# Mutating an antibody against an Ignicoccus HEPN domain protein

A glutamate projected from a target helix, and both chains of the starting antibody reached it with hydrogen bonds. Around it lay a mostly helical surface of acids, lysines and hydrophobic side chains. The target was a HEPN domain-containing protein from Ignicoccus, and the binder was an antibody Fv. All structures and binding outcomes here came from prediction, not from measurement.

Target sequence: MDAWRKTAEEYLWMADILSTMGRYSGALLLLCHAYDVCMKWRNGDQDKTPFKYVPKECPTLIFPSGDETPEDLVTLDHVIEMSAKVKKCLGLQ

Starting binder: VH: QVQLQQPGSELVRPGASVKLSCKASGYTSRIFSIHWVKQRPGQGLEWIGNIDPSDGDTNYNEKFKRKATLTVDTSSNTAYMELSSLTSEDSAVYFCTVGTLNYWGQGTSVTVSS VL: DVVMTQTPLSLPVSLGDQASISCRSSQSYSGLIGLNVLHWYLQKPGQSPKLLIYKATERASGVPDRFSGSGSGTDFTLKISRVEAEDLGVYFCSQYYESRATFGGGTKLEIK

Co-folded model of the target and the binder:
Amino acid sequence: MDAWRKTAEEYLWMADILSTMGRYSGALLLLCHAYDVCMKWRNGDQDKTPFKYVPKECPTLIFPSGDETPEDLVTLDHVIEMSAKVKKCLGLQ
Amino acid sequence: QVQLQQPGSELVRPGASVKLSCKASGYTSRIFSIHWVKQRPGQGLEWIGNIDPSDGDTNYNEKFKRKATLTVDTSSNTAYMELSSLTSEDSAVYFCTVGTLNYWGQGTSVTVSS
Amino acid sequence: DVVMTQTPLSLPVSLGDQASISCRSSQSYSGLIGLNVLHWYLQKPGQSPKLLIYKATERASGVPDRFSGSGSGTDFTLKISRVEAEDLGVYFCSQYYESRATFGGGTKLEIK
Repeated sequence: MDAWRKTAEEYLWMADILSTMGRYSGALLLLCHAYDVCMKWRNGDQDKTPFKYVPKECPTLIFPSGDETPEDLVTLDHVIEMSAKVKKCLGLQ
Repeated sequence: QVQLQQPGSELVRPGASVKLSCKASGYTSRIFSIHWVKQRPGQGLEWIGNIDPSDGDTNYNEKFKRKATLTVDTSSNTAYMELSSLTSEDSAVYFCTVGTLNYWGQGTSVTVSS
Repeated sequence: DVVMTQTPLSLPVSLGDQASISCRSSQSYSGLIGLNVLHWYLQKPGQSPKLLIYKATERASGVPDRFSGSGSGTDFTLKISRVEAEDLGVYFCSQYYESRATFGGGTKLEIK
């Protein structure tokens, strides 16, 4: 289970890099996975089904909507709010 | 476009409690925290706390931790703040705002009077 | 605890003057994600704060280009190139950091 916590932290770090480059859709994707892995760590749940413990916005915002891609739809505000959830789950706040 | 609806005013007695509402309409992401902010007449803004509507998780300013209780009803897209043991110091306008404080309600004026 | 120091507290101007308002944060970006967000607002009497500048530099929708924001780290500035009567009111900055918000004390922009 320590590997699960470490994996979530690694996704958070990768999301930080993408966020500083202004690539918010990729950052959000990684944050959604980080949160899911972190919640699995907290719950002692080794189920590898993706997105078991994520907000509904995660599966919604990682797919296109009409002619708009996730790059068009995801904003820094999404990244900030999801990052806050991941940090709280990891105990880093 | 997000709109936050708050009642205009509440008149309450000292020692009582009041429950303020903030109803969201439009496209409101459930990953955006809902914040509450106090402003006394002629004074600045004080952050009270927030609530994460996705799981009900809260953060409080220590000053308000024993004064305010934040809840959310996701079925009605309504956030609530209950203020307890009211005194004249609680007479203020209370705003709700979302996310990184981008969109603000019009505020509820609470008057604590005998 | 983040402290936002906003100066000046009162800024008397003549219409057409340039105005400059400063916010200083006690903290800068740190840790794994340095996602601090500083916003600027105008509050007119009896109204809620209205977003003027998003993320230190980006004008909100409908905000005239005479408003500009600058700065990074701990030091941020709002400038109004030519003050108009509709610009009068109280200006606030906010910082969003680690799921918490903090406000500057406000700057009243008023006629001399």

The prefixes H: and L: mark the binder's heavy and light chains, and residues without a prefix belong to the target. Numbering is sequential along each chain, rather than by an antibody scheme. Each variant was made from the best design so far, called the parent sequence.

1. H:p.Ser54Asp changed a CDR-H2 serine that hydrogen-bonded to Lys85. With this mutation, the binder was predicted to bind more readily, and the variant became the parent sequence. The aspartate formed a salt bridge with Lys85 and rested against Pro55. A negative charge probably suited the lysine better than a neutral hydroxyl had.

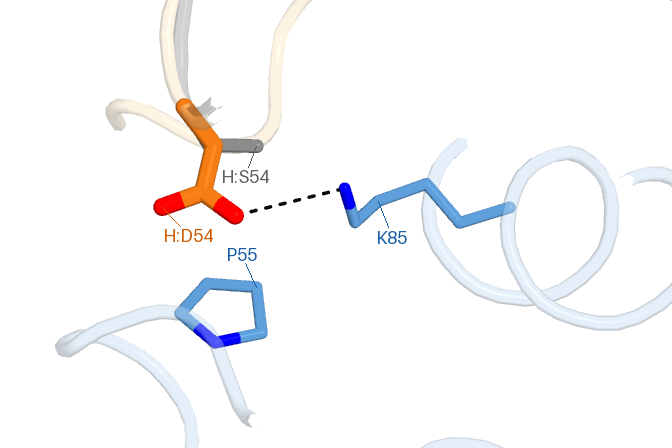
H:p.Ser54Asp beside Pro55 and Lys85, with the old side chain in gray, the new one in orange and target residues in blue. These views use one predicted model apiece and draw its polar contacts as dashes; the text follows the consensus of the predictions, so the two can differ.

2. L:p.Tyr96Val replaced a CDR-L3 tyrosine that lay against Ile80 and hydrogen-bonded to Glu81, the glutamate shared by both chains. The prediction was weaker binding, so the parent sequence stayed. Valine made no consistent target contact, probably because it was too short. A new hydrogen bond between L:Lys55 and Tyr24 apparently did not compensate.

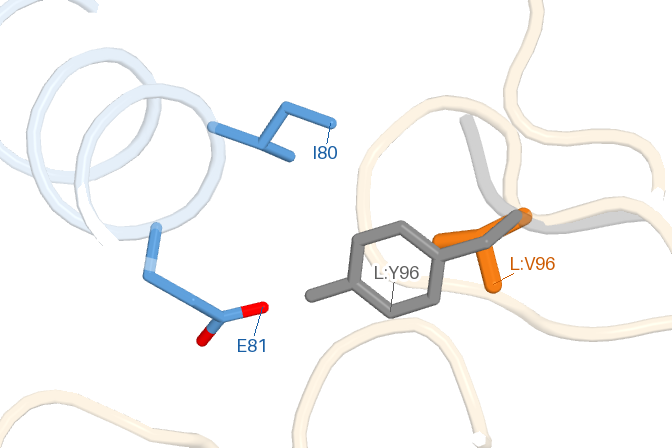
L:p.Tyr96Val with target Ile80 and Glu81.

3. H:p.Asp57Gly removed a CDR-H2 side chain that leaned on Lys88 and formed a salt bridge with it. What this did to predicted binding was reduce it, and the variant was dropped. Glycine only grazed Lys88. H:Asp55 picked up a salt bridge to that lysine and L:Leu32 gained a backbone hydrogen bond with Lys87, but the original pairing seemed to be worth more.

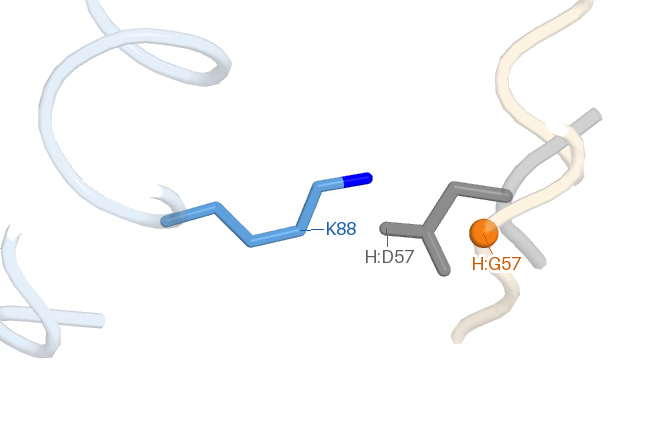
H:p.Asp57Gly with target Lys88.

4. H:p.Thr28Ile altered a CDR-H1 threonine that only brushed Glu57. Built into the parent sequence, the mutation tightened modelled binding and was carried forward. Isoleucine also made little contact, so its own interactions did not explain the gain. The effect may have been indirect: H:Tyr27 now lay against Glu57 and hydrogen-bonded to it, while H:Asp55 hydrogen-bonded to Tyr35.

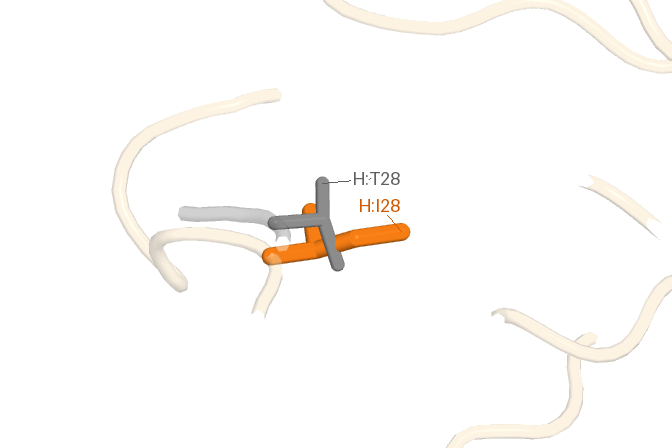
H:p.Thr28Ile, with no target residue near enough to be drawn.

5. L:p.Ile33Leu swapped a CDR-L1 isoleucine, then touching Asp16 and Ser83, for its isomer. The computed effect on target engagement was an improvement, and the mutation joined the parent sequence. Leucine kept those contacts, reached Leu12 and Ala15, and made backbone hydrogen bonds with Asp16 and Lys87. Moving the branch point one carbon away from the backbone probably let both side chain and loop settle more snugly against the helices.

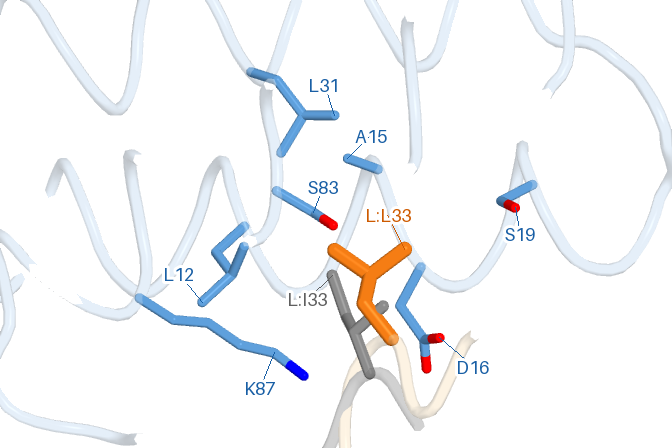
L:p.Ile33Leu among target Leu12, Ala15, Asp16, Ser19, Leu31, Ser83 and Lys87.

6. L:p.Leu33Tyr put an aromatic ring where leucine had met Leu12, Ala15, Asp16, Ser83 and Lys87. Through this change, predicted affinity fell sharply, and leucine was retained. Tyrosine kept only the Leu12 contact. Elsewhere, L:Leu32 lost its packing against Leu12, as did H:Asp54 against Lys85. The ring was probably too large for the space leucine had filled.

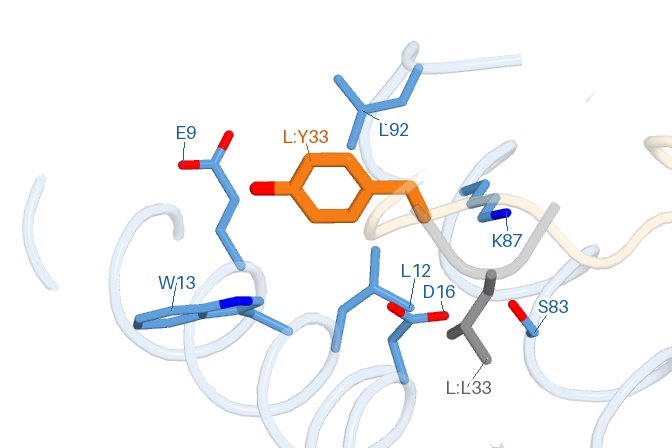
L:p.Leu33Tyr with target residues including Leu12, Asp16, Ser83 and Lys87.

7. L:p.Leu33Pro replaced the same leucine, which had backbone hydrogen bonds with Asp16 and Lys87. Carrying proline, the binder was expected to bind far less readily, and the variant was set aside. Proline merely skimmed Asp16, Ser19 and Thr20, while L:Leu32 came away from Leu12 and Trp13. Proline restricts the backbone and lacks an amide hydrogen, so it probably disrupted the loop's fit.

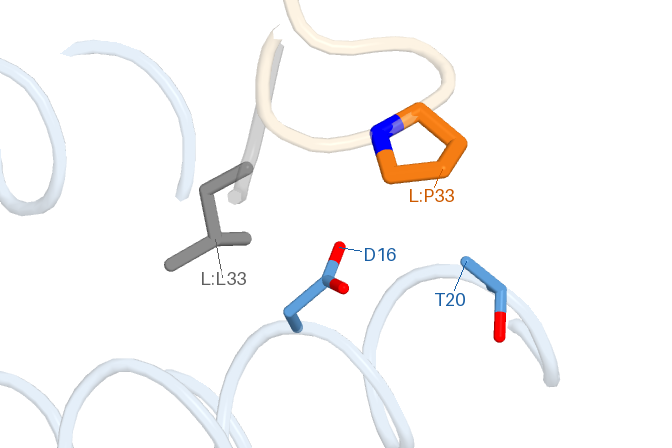
L:p.Leu33Pro near target Asp16 and Thr20, with the old binder overlaid on the new pose.

8. L:p.Leu33Trp placed the largest side chain in leucine's niche beside Ala15, Asp16 and Ser83. The computed binding call was much weaker, and the parent sequence stood. Tryptophan touched Leu12, Trp13, Lys87 and Leu92, but lacked the backbone hydrogen bonds. L:Leu32 also lost Leu12, and L:Leu35 lost Val79. As with tyrosine, the bulk seemed to unseat the loop, despite finding new surface to touch.

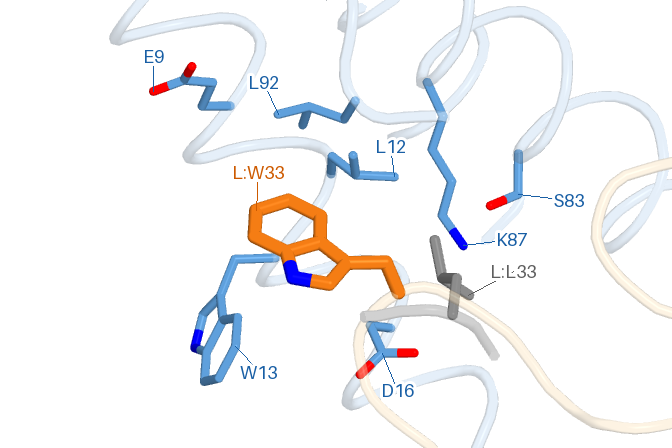
L:p.Leu33Trp with target residues including Leu12, Trp13, Lys87 and Leu92.

9. L:p.Tyr96Phe removed just the hydroxyl from the tyrosine that contacted Ile80 and hydrogen-bonded to Glu81. What the variant did to modelled binding was reduce it greatly, so tyrosine stayed. The ring still met Ile80 but no longer engaged Glu81, and H:Asp54 lost its packing against Lys85. Together with the valine result, this suggested that hydrophobic contact could not stand in for the hydrogen bond.

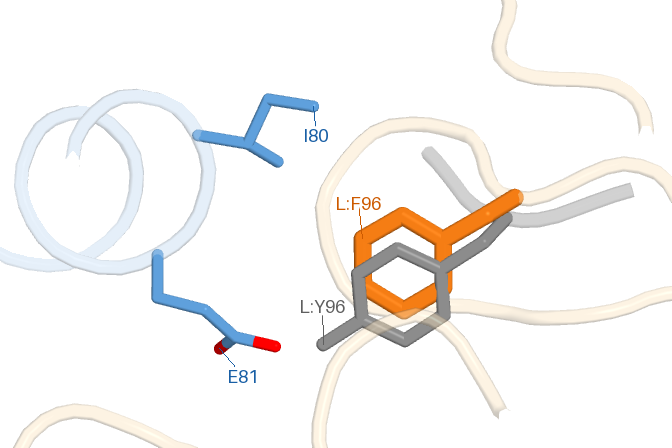
L:p.Tyr96Phe with target Ile80 and Glu81.

10. H:p.Arg30Gly replaced a CDR-H1 arginine that lay against Glu57 and the similarly charged Lys56. Introduced into the parent sequence, the mutation roughly preserved predicted binding and was not adopted. Glycine kept the existing backbone hydrogen bond with Glu57. Either the side chain contributed little, or relief from charge repulsion offset the lost packing.

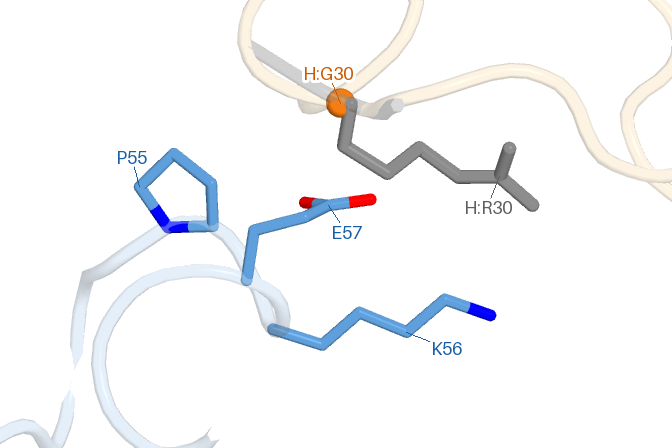
H:p.Arg30Gly with target Pro55, Lys56 and Glu57.

11. H:p.Ser29Tyr enlarged a CDR-H1 serine that sat against Glu57. Its effect on predicted engagement was a reduction, and serine was kept. Tyrosine touched Leu61 as well as Glu57, but H:Asp54 no longer packed against Lys85. Making room for the ring may have shifted the heavy chain's fit.

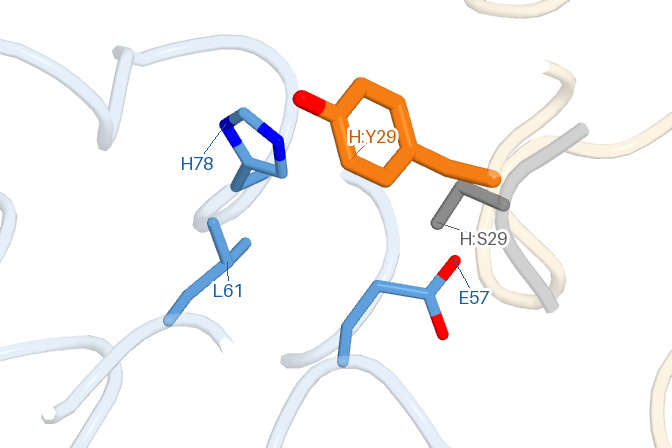
H:p.Ser29Tyr with target Glu57, Leu61 and His78.

12. H:p.Ile31Asn put a polar amide in place of a CDR-H1 isoleucine nestled among Pro55, Glu57 and His78. Through this mutation, computed affinity dropped steeply, and the variant was discarded. Asparagine touched only Glu57. The hydrogen bond from H:Tyr27 to Glu57 disappeared, as did the packing of H:Ser29 against Glu57 and H:Asp54 against Pro55, although L:Lys55 gained a hydrogen bond to Tyr24. Isoleucine probably served as a hydrophobic anchor for its neighbors.

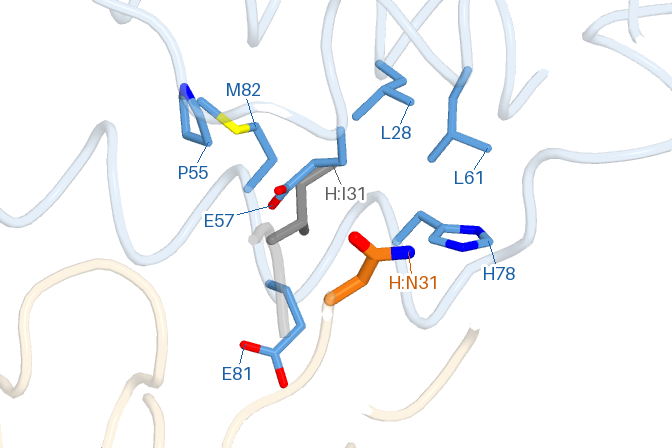
H:p.Ile31Asn with target residues including Pro55, Glu57 and His78.

13. L:p.Glu98Lys reversed the charge of a CDR-L3 glutamate that formed a salt bridge with Lys87. So modified, the binder was predicted to bind less readily, leaving the parent sequence in place. The new lysine rested against Gln93 instead, which apparently was a poor trade for an ion pair.

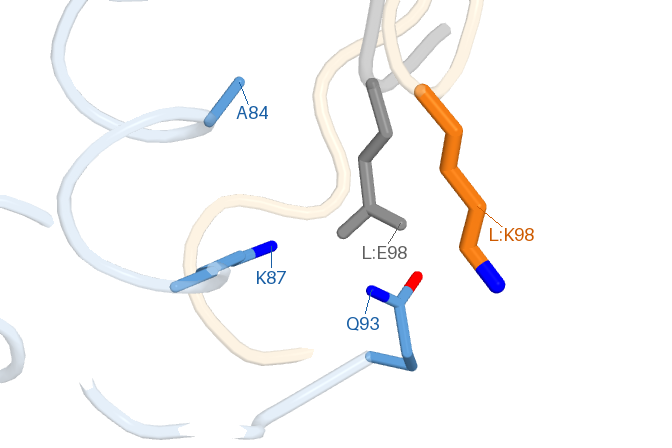
L:p.Glu98Lys with target Ala84, Lys87 and Gln93.

14. L:p.Val37Tyr replaced a compact CDR-L1 valine that touched Ile80. The prediction was far weaker binding, and valine remained. The variant could not be placed on the target with confidence, so its contacts were uncertain. Crowding by the ring was a plausible cause, but only a guess.

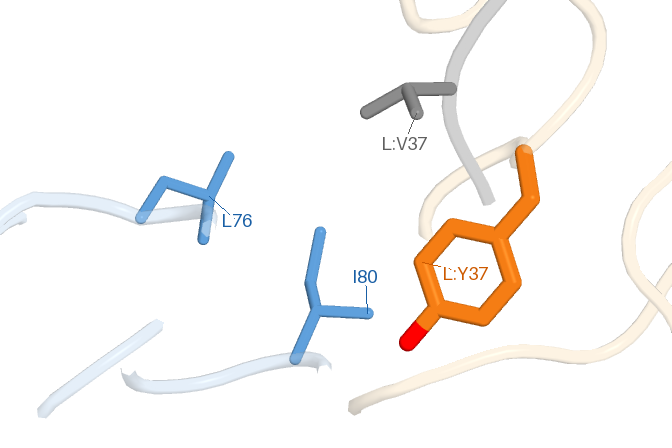
L:p.Val37Tyr with target Leu76 and Ile80.

15. H:p.Gly99Arg added a long, positive side chain to a CDR-H3 position that had scarcely touched Glu81. What it did to predicted binding was essentially nothing, and it was not carried forward. Arginine hydrogen-bonded to Thr75 and lay against Asp77 in a salt bridge, but H:Ser33 lost a hydrogen bond to Glu81. The gains and the loss may have cancelled.

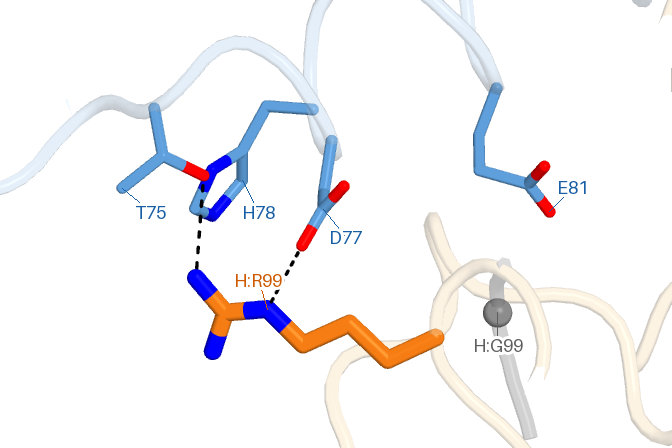
H:p.Gly99Arg with target Thr75, Asp77, His78 and Glu81.

The best design overall was variant 5, which combined H:p.Ser54Asp, H:p.Thr28Ile and L:p.Ile33Leu. It was predicted to bind far better than the starting binder, and its interface was modelled with confidence.

Final binder: VH: QVQLQQPGSELVRPGASVKLSCKASGYISRIFSIHWVKQRPGQGLEWIGNIDPDDGDTNYNEKFKRKATLTVDTSSNTAYMELSSLTSEDSAVYFCTVGTLNYWGQGTSVTVSS VL: DVVMTQTPLSLPVSLGDQASISCRSSQSYSGLLGLNVLHWYLQKPGQSPKLLIYKATERASGVPDRFSGSGSGTDFTLKISRVEAEDLGVYFCSQYYESRATFGGGTKLEIK

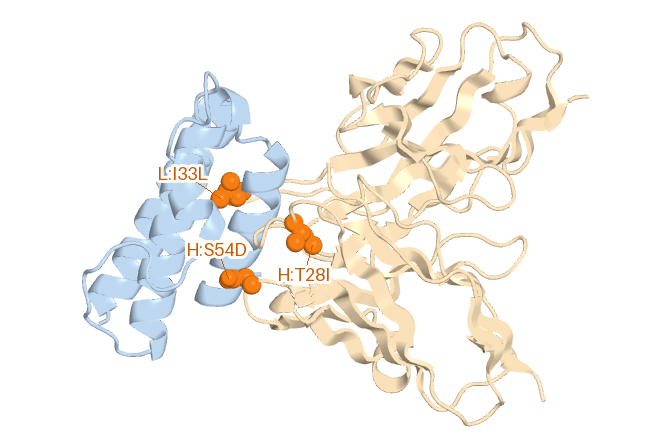
The whole final complex, with the target in pale blue, the binder in pale orange and side chains that differ from the start as orange spheres.

At the center of the site, the predictions favored hydrogen-bond donors for Glu81, most clearly the hydroxyl of L:Tyr96. H:Ser33 also bonded to Glu81, while H:Thr100, H:Asn102 and L:Tyr54 engaged Asp77, though these positions were never mutated. For the target's lysines, the predictions favored acids: H:Asp54 for Lys85, H:Asp57 for Lys88 and L:Glu98 for Lys87.

For packing, they favored aliphatic side chains of moderate size: H:Ile31 by Pro55 and His78, L:Leu33 by Leu12 and Ala15, and L:Val37 on Ile80. H:Ile28 seemed to help indirectly, while H:Arg30 and H:Gly99 each tolerated the replacement tried. The changes to avoid, by these predictions, were aromatic rings in place of H:Ser29, L:Leu33 or L:Val37, proline in place of L:Leu33, a polar amide in place of H:Ile31, and removal of the L:Tyr96 hydroxyl or the acids facing those lysines.